Nanobody design against a DUF6471 domain protein

The target, a DUF6471 domain-containing protein from Alphaproteobacteria: MPERTDWEEKAKGILRSEMARHSVTYAQLVEKLAKKGIEDNERNLRNKVSRGKFTAGFLLQCLSALGCTSLQLE

The starting nanobody: QVQLQESGGGLVQAGGSLRLSCAASERLSKFLLIGWFRQAPGREREFLAQIFPSINRTYYAESVKDRTTISRDNAKNTVYLEMNNLNADDTGIYFCAAEDLDSDSDFNDFDYWGQGTQVTVSS

Structure prediction before any mutation:
């Protein structure tokens, strides 16, 4: 069972929520990232997102690939 | 074990308003989605509204969008549903439901359901 801080839980929540509201699965996110020159695979992507320990750069790459233009943090 | 408890139901006059509460046994950030549904006798369960608690985004069924508000209070682990201008068609059992943030399912697969609260609109 992964240990998570409240901040890592929030990071996971943000990314998963944005995927859900854009109706983008992990497989589809892999494809969207690949179009931007960012290589990953579904298993690695799931693991990174699930742990909430991904870098801010990775988060921004994913949000950009999803077409997200704004976030509400509170 | 996650529990959701609805409250605030009862008898409401036509033209009136309702405000339902859904108290969760866990912090709201543990959920991907929290939503409200209702079921009238002899009808299928109907989606009303949902909120993504981590990004504070809300979505509404088109049929009720103009008179419905979903909101959350993180400090109280509670999600609210307000609906105005009630009519007889709004009578039914109102359910709160939530999807776990750690769920492996692809979207809109609610893991937890409350027992429901009856709302009856009198003429």

The site is a largely helical face of the target, with Gly13, Ile14 and Ala20 set among charged side chains. At the start, the binder's CDR1 meets target Glu9, Arg16 and Ser17, and CDR2 lies along the stretch from Gly13 to Arg21. CDR3 reaches target Arg4, Lys12 and Arg16 and rests its Phe107 against the segment from Met19 to Thr25.

Every structure and every effect on binding described here comes from computation, not experiment. Residues are numbered sequentially along each chain, not by an antibody scheme. Each step makes replacements in the working design, the best nanobody so far, and is compared with it.

Step 1. Leu32→Phe with Phe107→Ile is predicted to impair binding severely, and no reliable pose emerges. Leu32 had lain against target Arg16 and Ser17, and Phe107 against Met19 through Thr25. Both replacements stay hydrophobic, so shape may matter, though either could be responsible.

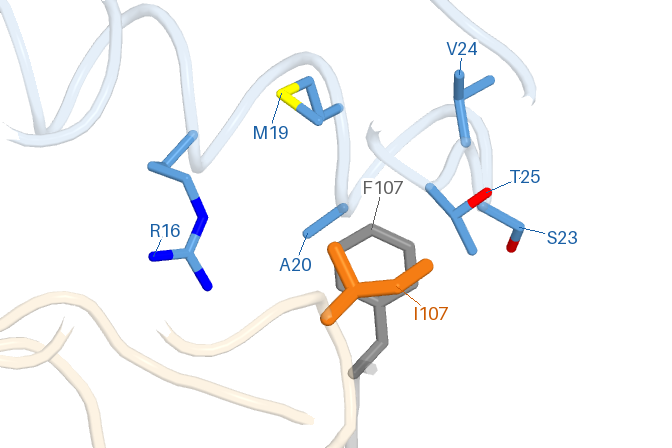
Phe107→Ile near target Met19, Ala20, Ser23, Val24 and Thr25, with the old side chain gray, the new one orange and target residues blue. These views use one predicted model apiece and draw its polar contacts as dashes; a bond that most other predictions lack is treated as absent in the text.

Step 2. With Ile55→Met and Asp102→Gln, predicted binding is weaker. Methionine extends beyond target Ile14 and Ser17 to Glu18 and Leu71, but neutral glutamine gives up the salt bridges to target Arg4 and Lys12. Binder Phe107 also loses much of its packing, and new salt bridges elsewhere apparently do not compensate.

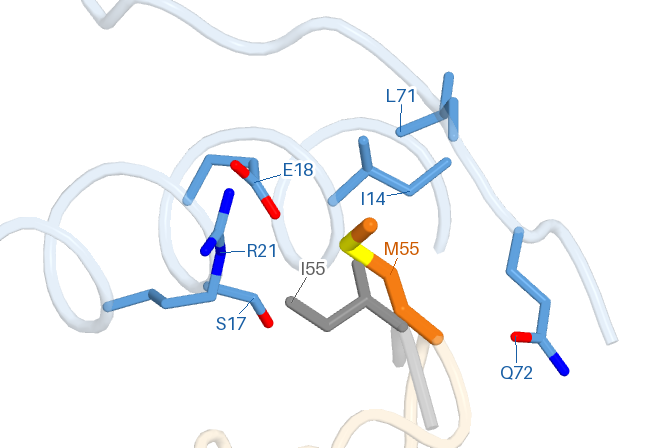
Ile55→Met beside target Ile14, Ser17, Glu18 and Leu71.

Step 3. Ser54→Val leaves the modelled interface about as good as before. Valine keeps the contact with target Gly13 and adds Ile14, so a small hydrophobic group seems tolerated without offering an advantage. Serine stays.

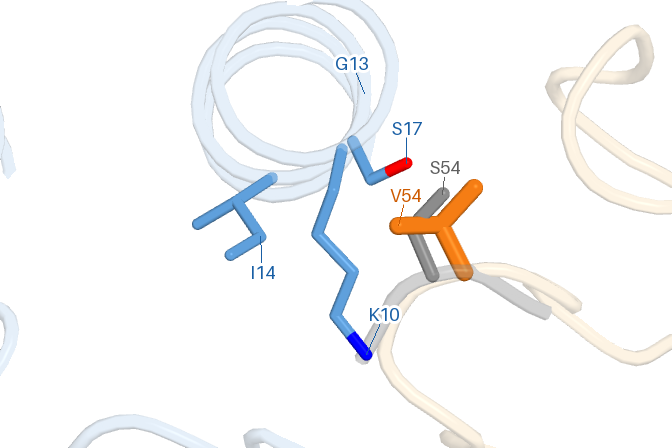
Ser54→Val beside target Gly13 and Ile14.

Step 4. Lys30→Ser with Glu99→Asn is predicted to improve binding. Position 30 only grazes target Glu9 before and after, and position 99 has no lasting target contact. The effect may be indirect: binder Asp104 gains a salt bridge to target Arg46 and Leu32 reaches Ala20, although Asp102 loses its bridge to Arg4. Both replacements enter the working design, their shares of the gain unknown.

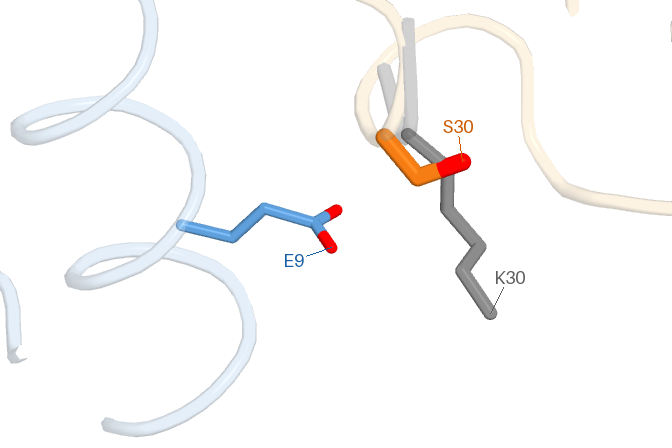
Lys30→Ser near target Glu9.

Step 5. After Ser30→Ile and Arg57→Trp, predicted binding is essentially unchanged. Position 30 remains marginal. Tryptophan lies against target Arg21 as arginine did, without the like-charge repulsion, but binder Ser54 loses a backbone hydrogen bond with target Lys10. These effects may cancel, and neither replacement is kept.

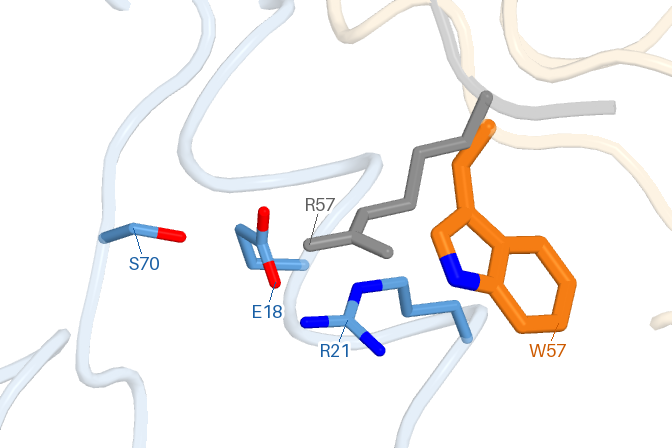
Arg57→Trp near target Glu18, Arg21 and Ser70.

Step 6. Leu32→Pro and Arg57→Ser make the modelled interface deteriorate sharply, leaving no dependable pose. They remove side chains that covered target Arg16, Ser17, Ala20 and Arg21, and proline may also distort CDR1. This is another collapse involving Leu32, again with a second replacement clouding the cause.

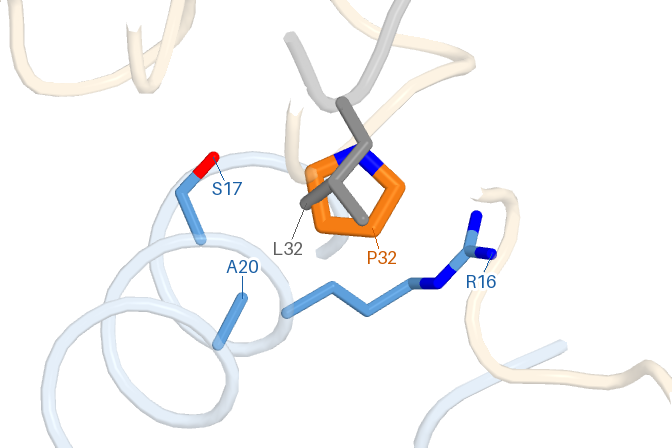
Leu32→Pro near target Arg16, Ser17 and Ala20.

Step 7. Ser29→Lys with Asn56→Arg is predicted to impair binding. Arginine retains the hydrogen bond to target Glu74's backbone and adds a salt bridge to its side chain. Lysine, however, trades serine's hydrogen bond to target Glu9 for a glancing contact, a loss that may outweigh the new charge pair.

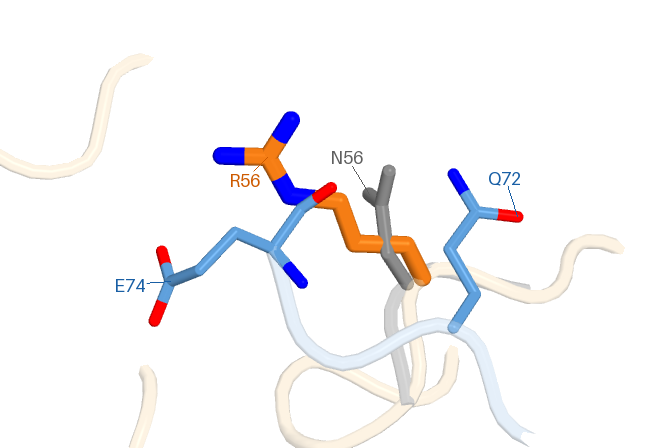
Asn56→Arg beside target Gln72 and Glu74.

Step 8. Ile55→Val alone gives weaker predicted binding. Valine still touches target Ile14 and Ser17 but, being one carbon smaller, probably fills the space less well in this pose. Binder Phe52 also loses target Arg21, while Arg57 gains a salt bridge to Glu18.

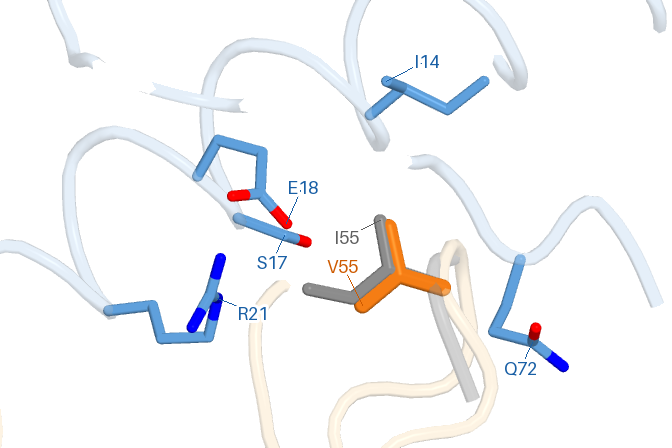
Ile55→Val beside target Ile14 and Ser17.

Step 9. With Phe52→Ile and Ser54→Glu, the modelled interface deteriorates greatly. Isoleucine keeps target Ser17, Ala20 and Arg21 as partners, and glutamate leaves Gly13 and forms a salt bridge with Lys10. Binder Arg27 and Ser29 both lose target Glu9, suggesting that the reshaped CDR2 unseats CDR1.

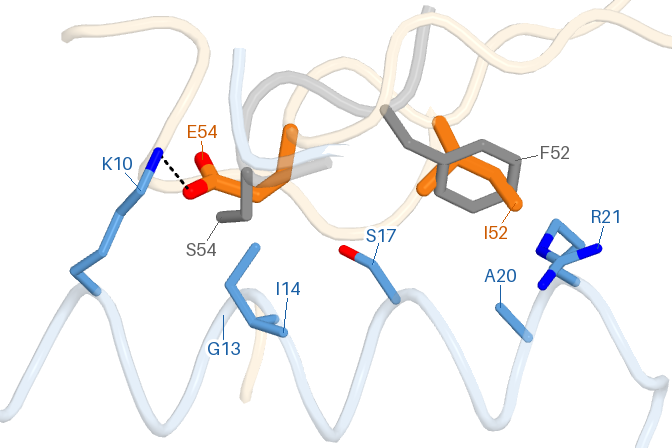
Phe52→Ile and Ser54→Glu near target Lys10, Gly13, Ser17, Ala20 and Arg21.

Step 10. Leu33→Asn is predicted to improve binding and joins the working design. Neither side chain holds a contact with the target, and binder Phe107 even loses target Ala20. The contacts do not explain the gain, though a change in how the loops are supported is possible.

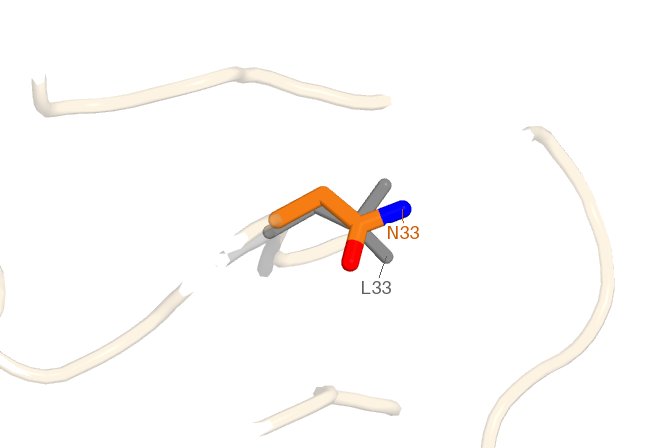
Leu33→Asn, with no target residue close enough to draw.

Step 11. Predicted binding is much weaker with Phe31→Ile and Ile55→Val. Valine keeps target Ile14 and Ser17, and position 31 has no stable target contact either way. The drop exceeds that seen with valine in step 8, so Phe31 may help hold CDR1 in shape.

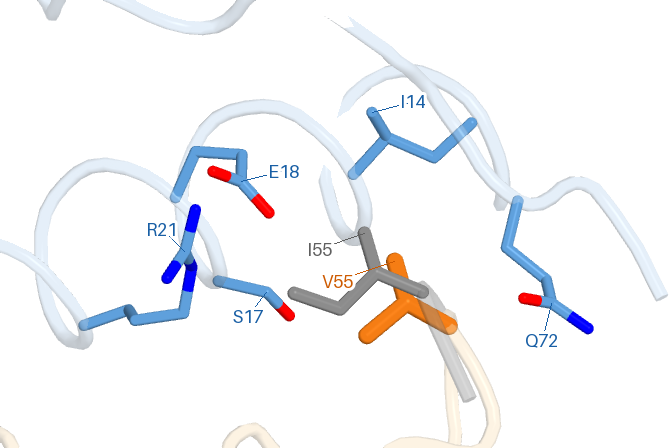
Ile55→Val near target Ile14, Ser17 and Glu18.

Step 12. Pro53→Tyr with Arg57→Phe is predicted to impair binding strongly. Tyrosine, like proline, stays off the target, and phenylalanine takes over the packing on target Arg21. The binder loses hydrogen bonds from Ser29 to target Glu9 and from Ser54 to Lys10, perhaps because the new rings disturb the seating of the loops.

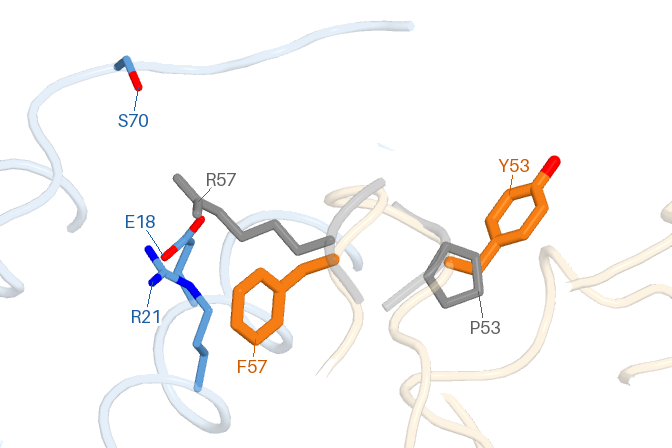
Pro53→Tyr and Arg57→Phe, with target Glu18, Arg21 and Ser70.

Step 13. Ser54→Leu and Arg57→Glu leave predicted binding far weaker. Leucine still meets target Gly13, but the hydrogen bond with Lys10 disappears. Glutamate lies against target Arg21 without forming a salt bridge, and nearby Glu18 may repel it. Binder Ser29, Leu101 and Asp102 lose contacts too.

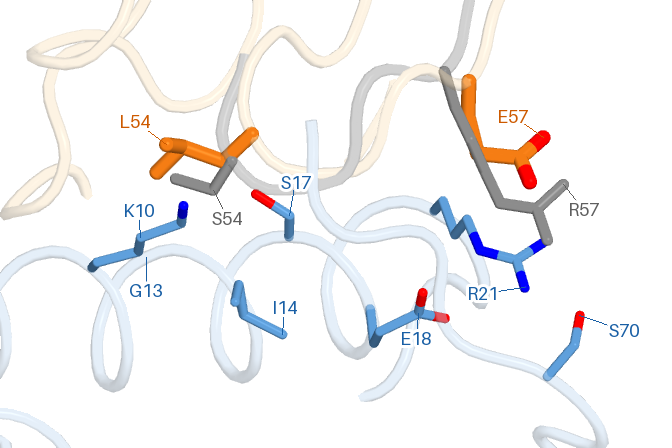
Ser54→Leu and Arg57→Glu near target Lys10, Gly13, Glu18 and Arg21.

Step 14. The modelled interface deteriorates with Asn56→Ser and Ser103→Ile. Ser56 shifts its packing from target Glu74 to Gln72 and hydrogen-bonds to the Glu74 backbone. Ile103 preserves the backbone hydrogen bond to target Arg16, while binder Asp102 loses its bond to Ser50. With gains and losses mixed, the cause is unclear.

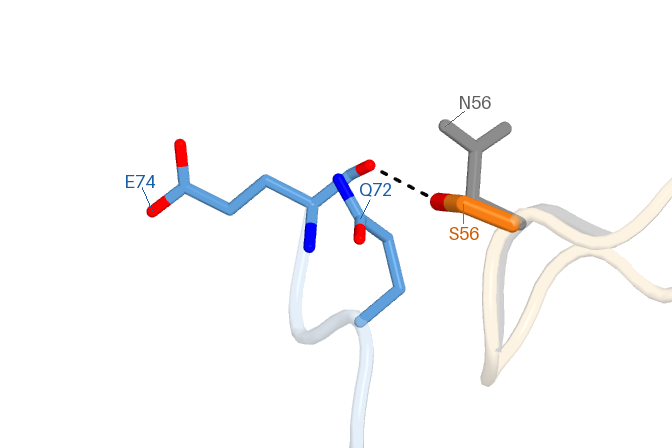
Asn56→Ser beside target Gln72 and Glu74.

Step 15. Ser30→Lys with Ile55→Val is predicted to impair binding. The restored lysine now forms a salt bridge with target Glu9, and valine keeps Ile14 and Ser17, but binder Leu32 slips off target Ala20. The added charge pair does not appear to offset the smaller side chain.

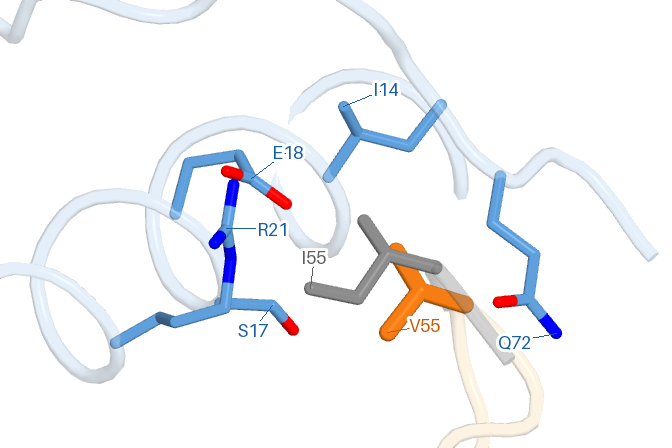
Ile55→Val, with target Ile14, Ser17, Glu18 and Arg21.

Step 16. Ile55→Val alone, now in the Asn33 background, again weakens predicted binding. Its target partners are unchanged, and binder Leu32 loses target Ala20. Because the loss is milder than in step 11, which differs only at position 31, the extra damage there points to Phe31→Ile.

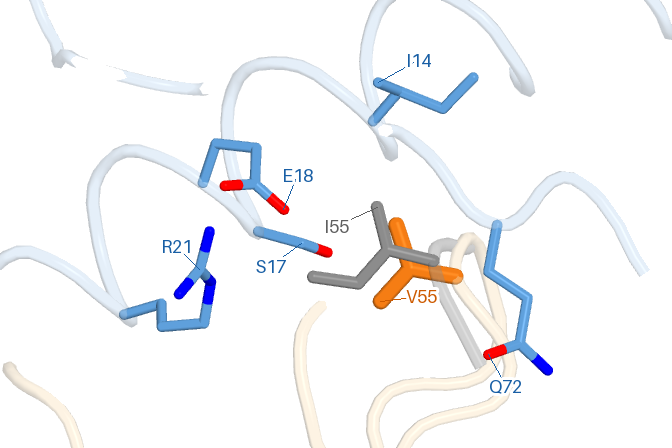
Ile55→Val near target Ile14, Ser17 and Gln72.

Step 17. With Ser29→Gly and Ile55→Pro, predicted binding is far weaker and the binder finds no trustworthy pose. Glycine removes the hydroxyl that bonded to target Glu9, while proline replaces the side chain that packed on Ile14 and Ser17. Either could also alter its loop's backbone.

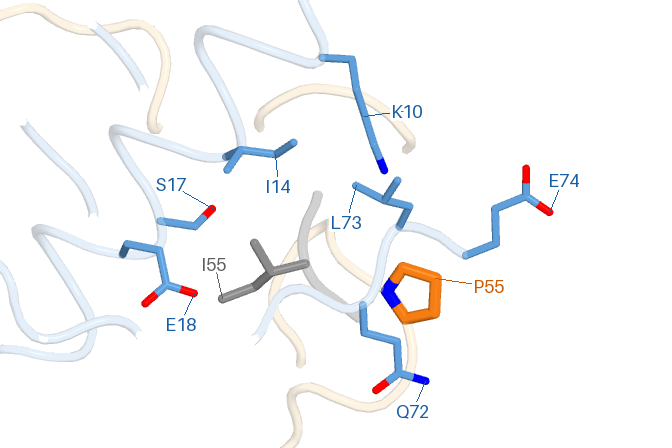
Ile55→Pro laid onto the earlier design's pose, near target Lys10, Ile14 and Ser17.

Step 18. Ser30→Arg with Asp104→Thr is predicted to impair binding. Arginine makes a salt bridge to target Glu9, but threonine cannot maintain the one to Arg46 and scarcely reaches it. The exchange suggests that the CDR3 charge pair is the more useful.

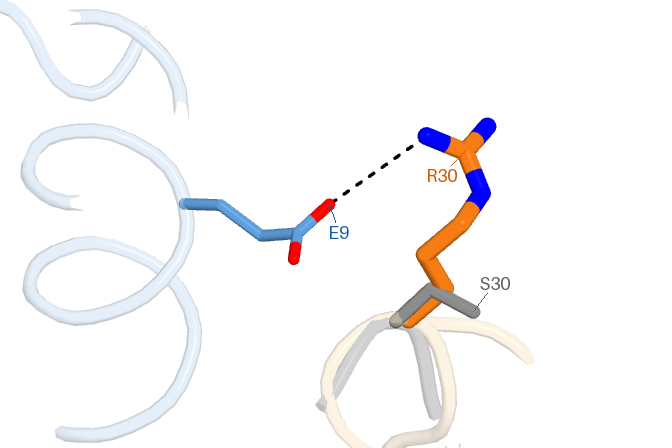
Ser30→Arg beside target Glu9.

Step 19. With Pro53→Leu and Ile55→Val, the modelled interface improves, and both are kept. The pose shifts: Val55 now sits against target Lys10, Gly13 and Ile14, and Leu53 stays off the target. Binder Arg27 and Ser29 release target Glu9, whose backbone now bonds to Ser54, while Phe52 gains Arg16 and Arg57 hydrogen-bonds to Ser17. Comparison with step 16 shows that Leu53 makes the difference when valine is present, plausibly by letting CDR2 settle differently. Leu53 is untested alone.

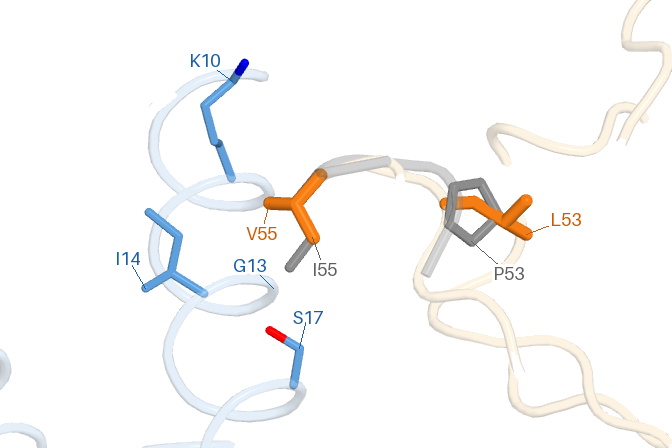
Pro53→Leu and Ile55→Val, with the old binder laid onto the new pose, near target Lys10, Gly13, Ile14 and Ser17.

The best design overall carries Lys30→Ser, Leu33→Asn, Pro53→Leu, Ile55→Val and Glu99→Asn. Its predicted binding is far stronger than that of the starting nanobody, and its interface is modelled with confidence.

The final sequence: QVQLQESGGGLVQAGGSLRLSCAASERLSSFLNIGWFRQAPGREREFLAQIFLSVNRTYYAESVKDRTTISRDNAKNTVYLEMNNLNADDTGIYFCAANDLDSDSDFNDFDYWGQGTQVTVSS

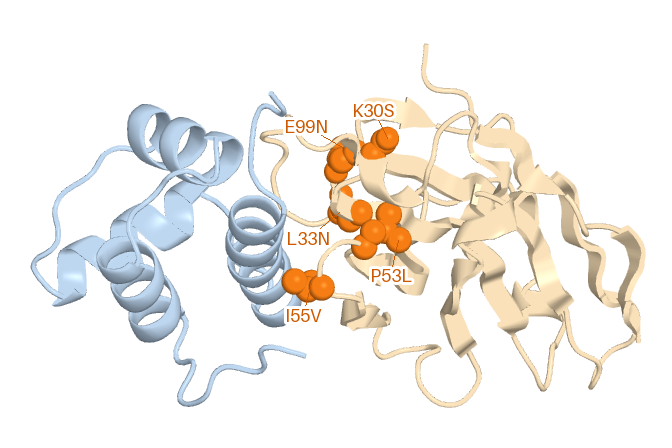
The final complex, with the target pale blue, the binder pale orange and side chains that differ from the start shown as orange spheres.

The predictions favor hydrophobic side chains along the target's helical face: Leu32 on target Arg16, Phe52 on Arg16, Ser17 and Ala20, and Phe107 on Ala20 and Ser23 through Thr25. Position 55 suits a branched aliphatic residue against target Ile14, with valine favored only alongside Leu53. A small residue suits position 54, where serine bonds to the backbone of target Glu9.

Polar contacts surround this packing. In the final model, binder Arg57 pairs with target Glu18, and Tyr59 meets Ser17 and Arg21. CDR3 offers acidic side chains to the target's arginines, Asp102 to Arg4 and Asp106 to Arg46, supported by backbone hydrogen bonds to Arg4, Lys12, Arg16 and Arg46.

Away from the contacts, the predictions favor keeping Phe31 and adopting Asn33, along with the Ser30 and Asn99 pair. They discourage proline at 32 or 55, longer side chains at 54, neutralizing Asp102 or Asp104, and adding positive charge at 29 or 30 to reach target Glu9. These cautions come from paired replacements in the earlier pose, so each remains provisional.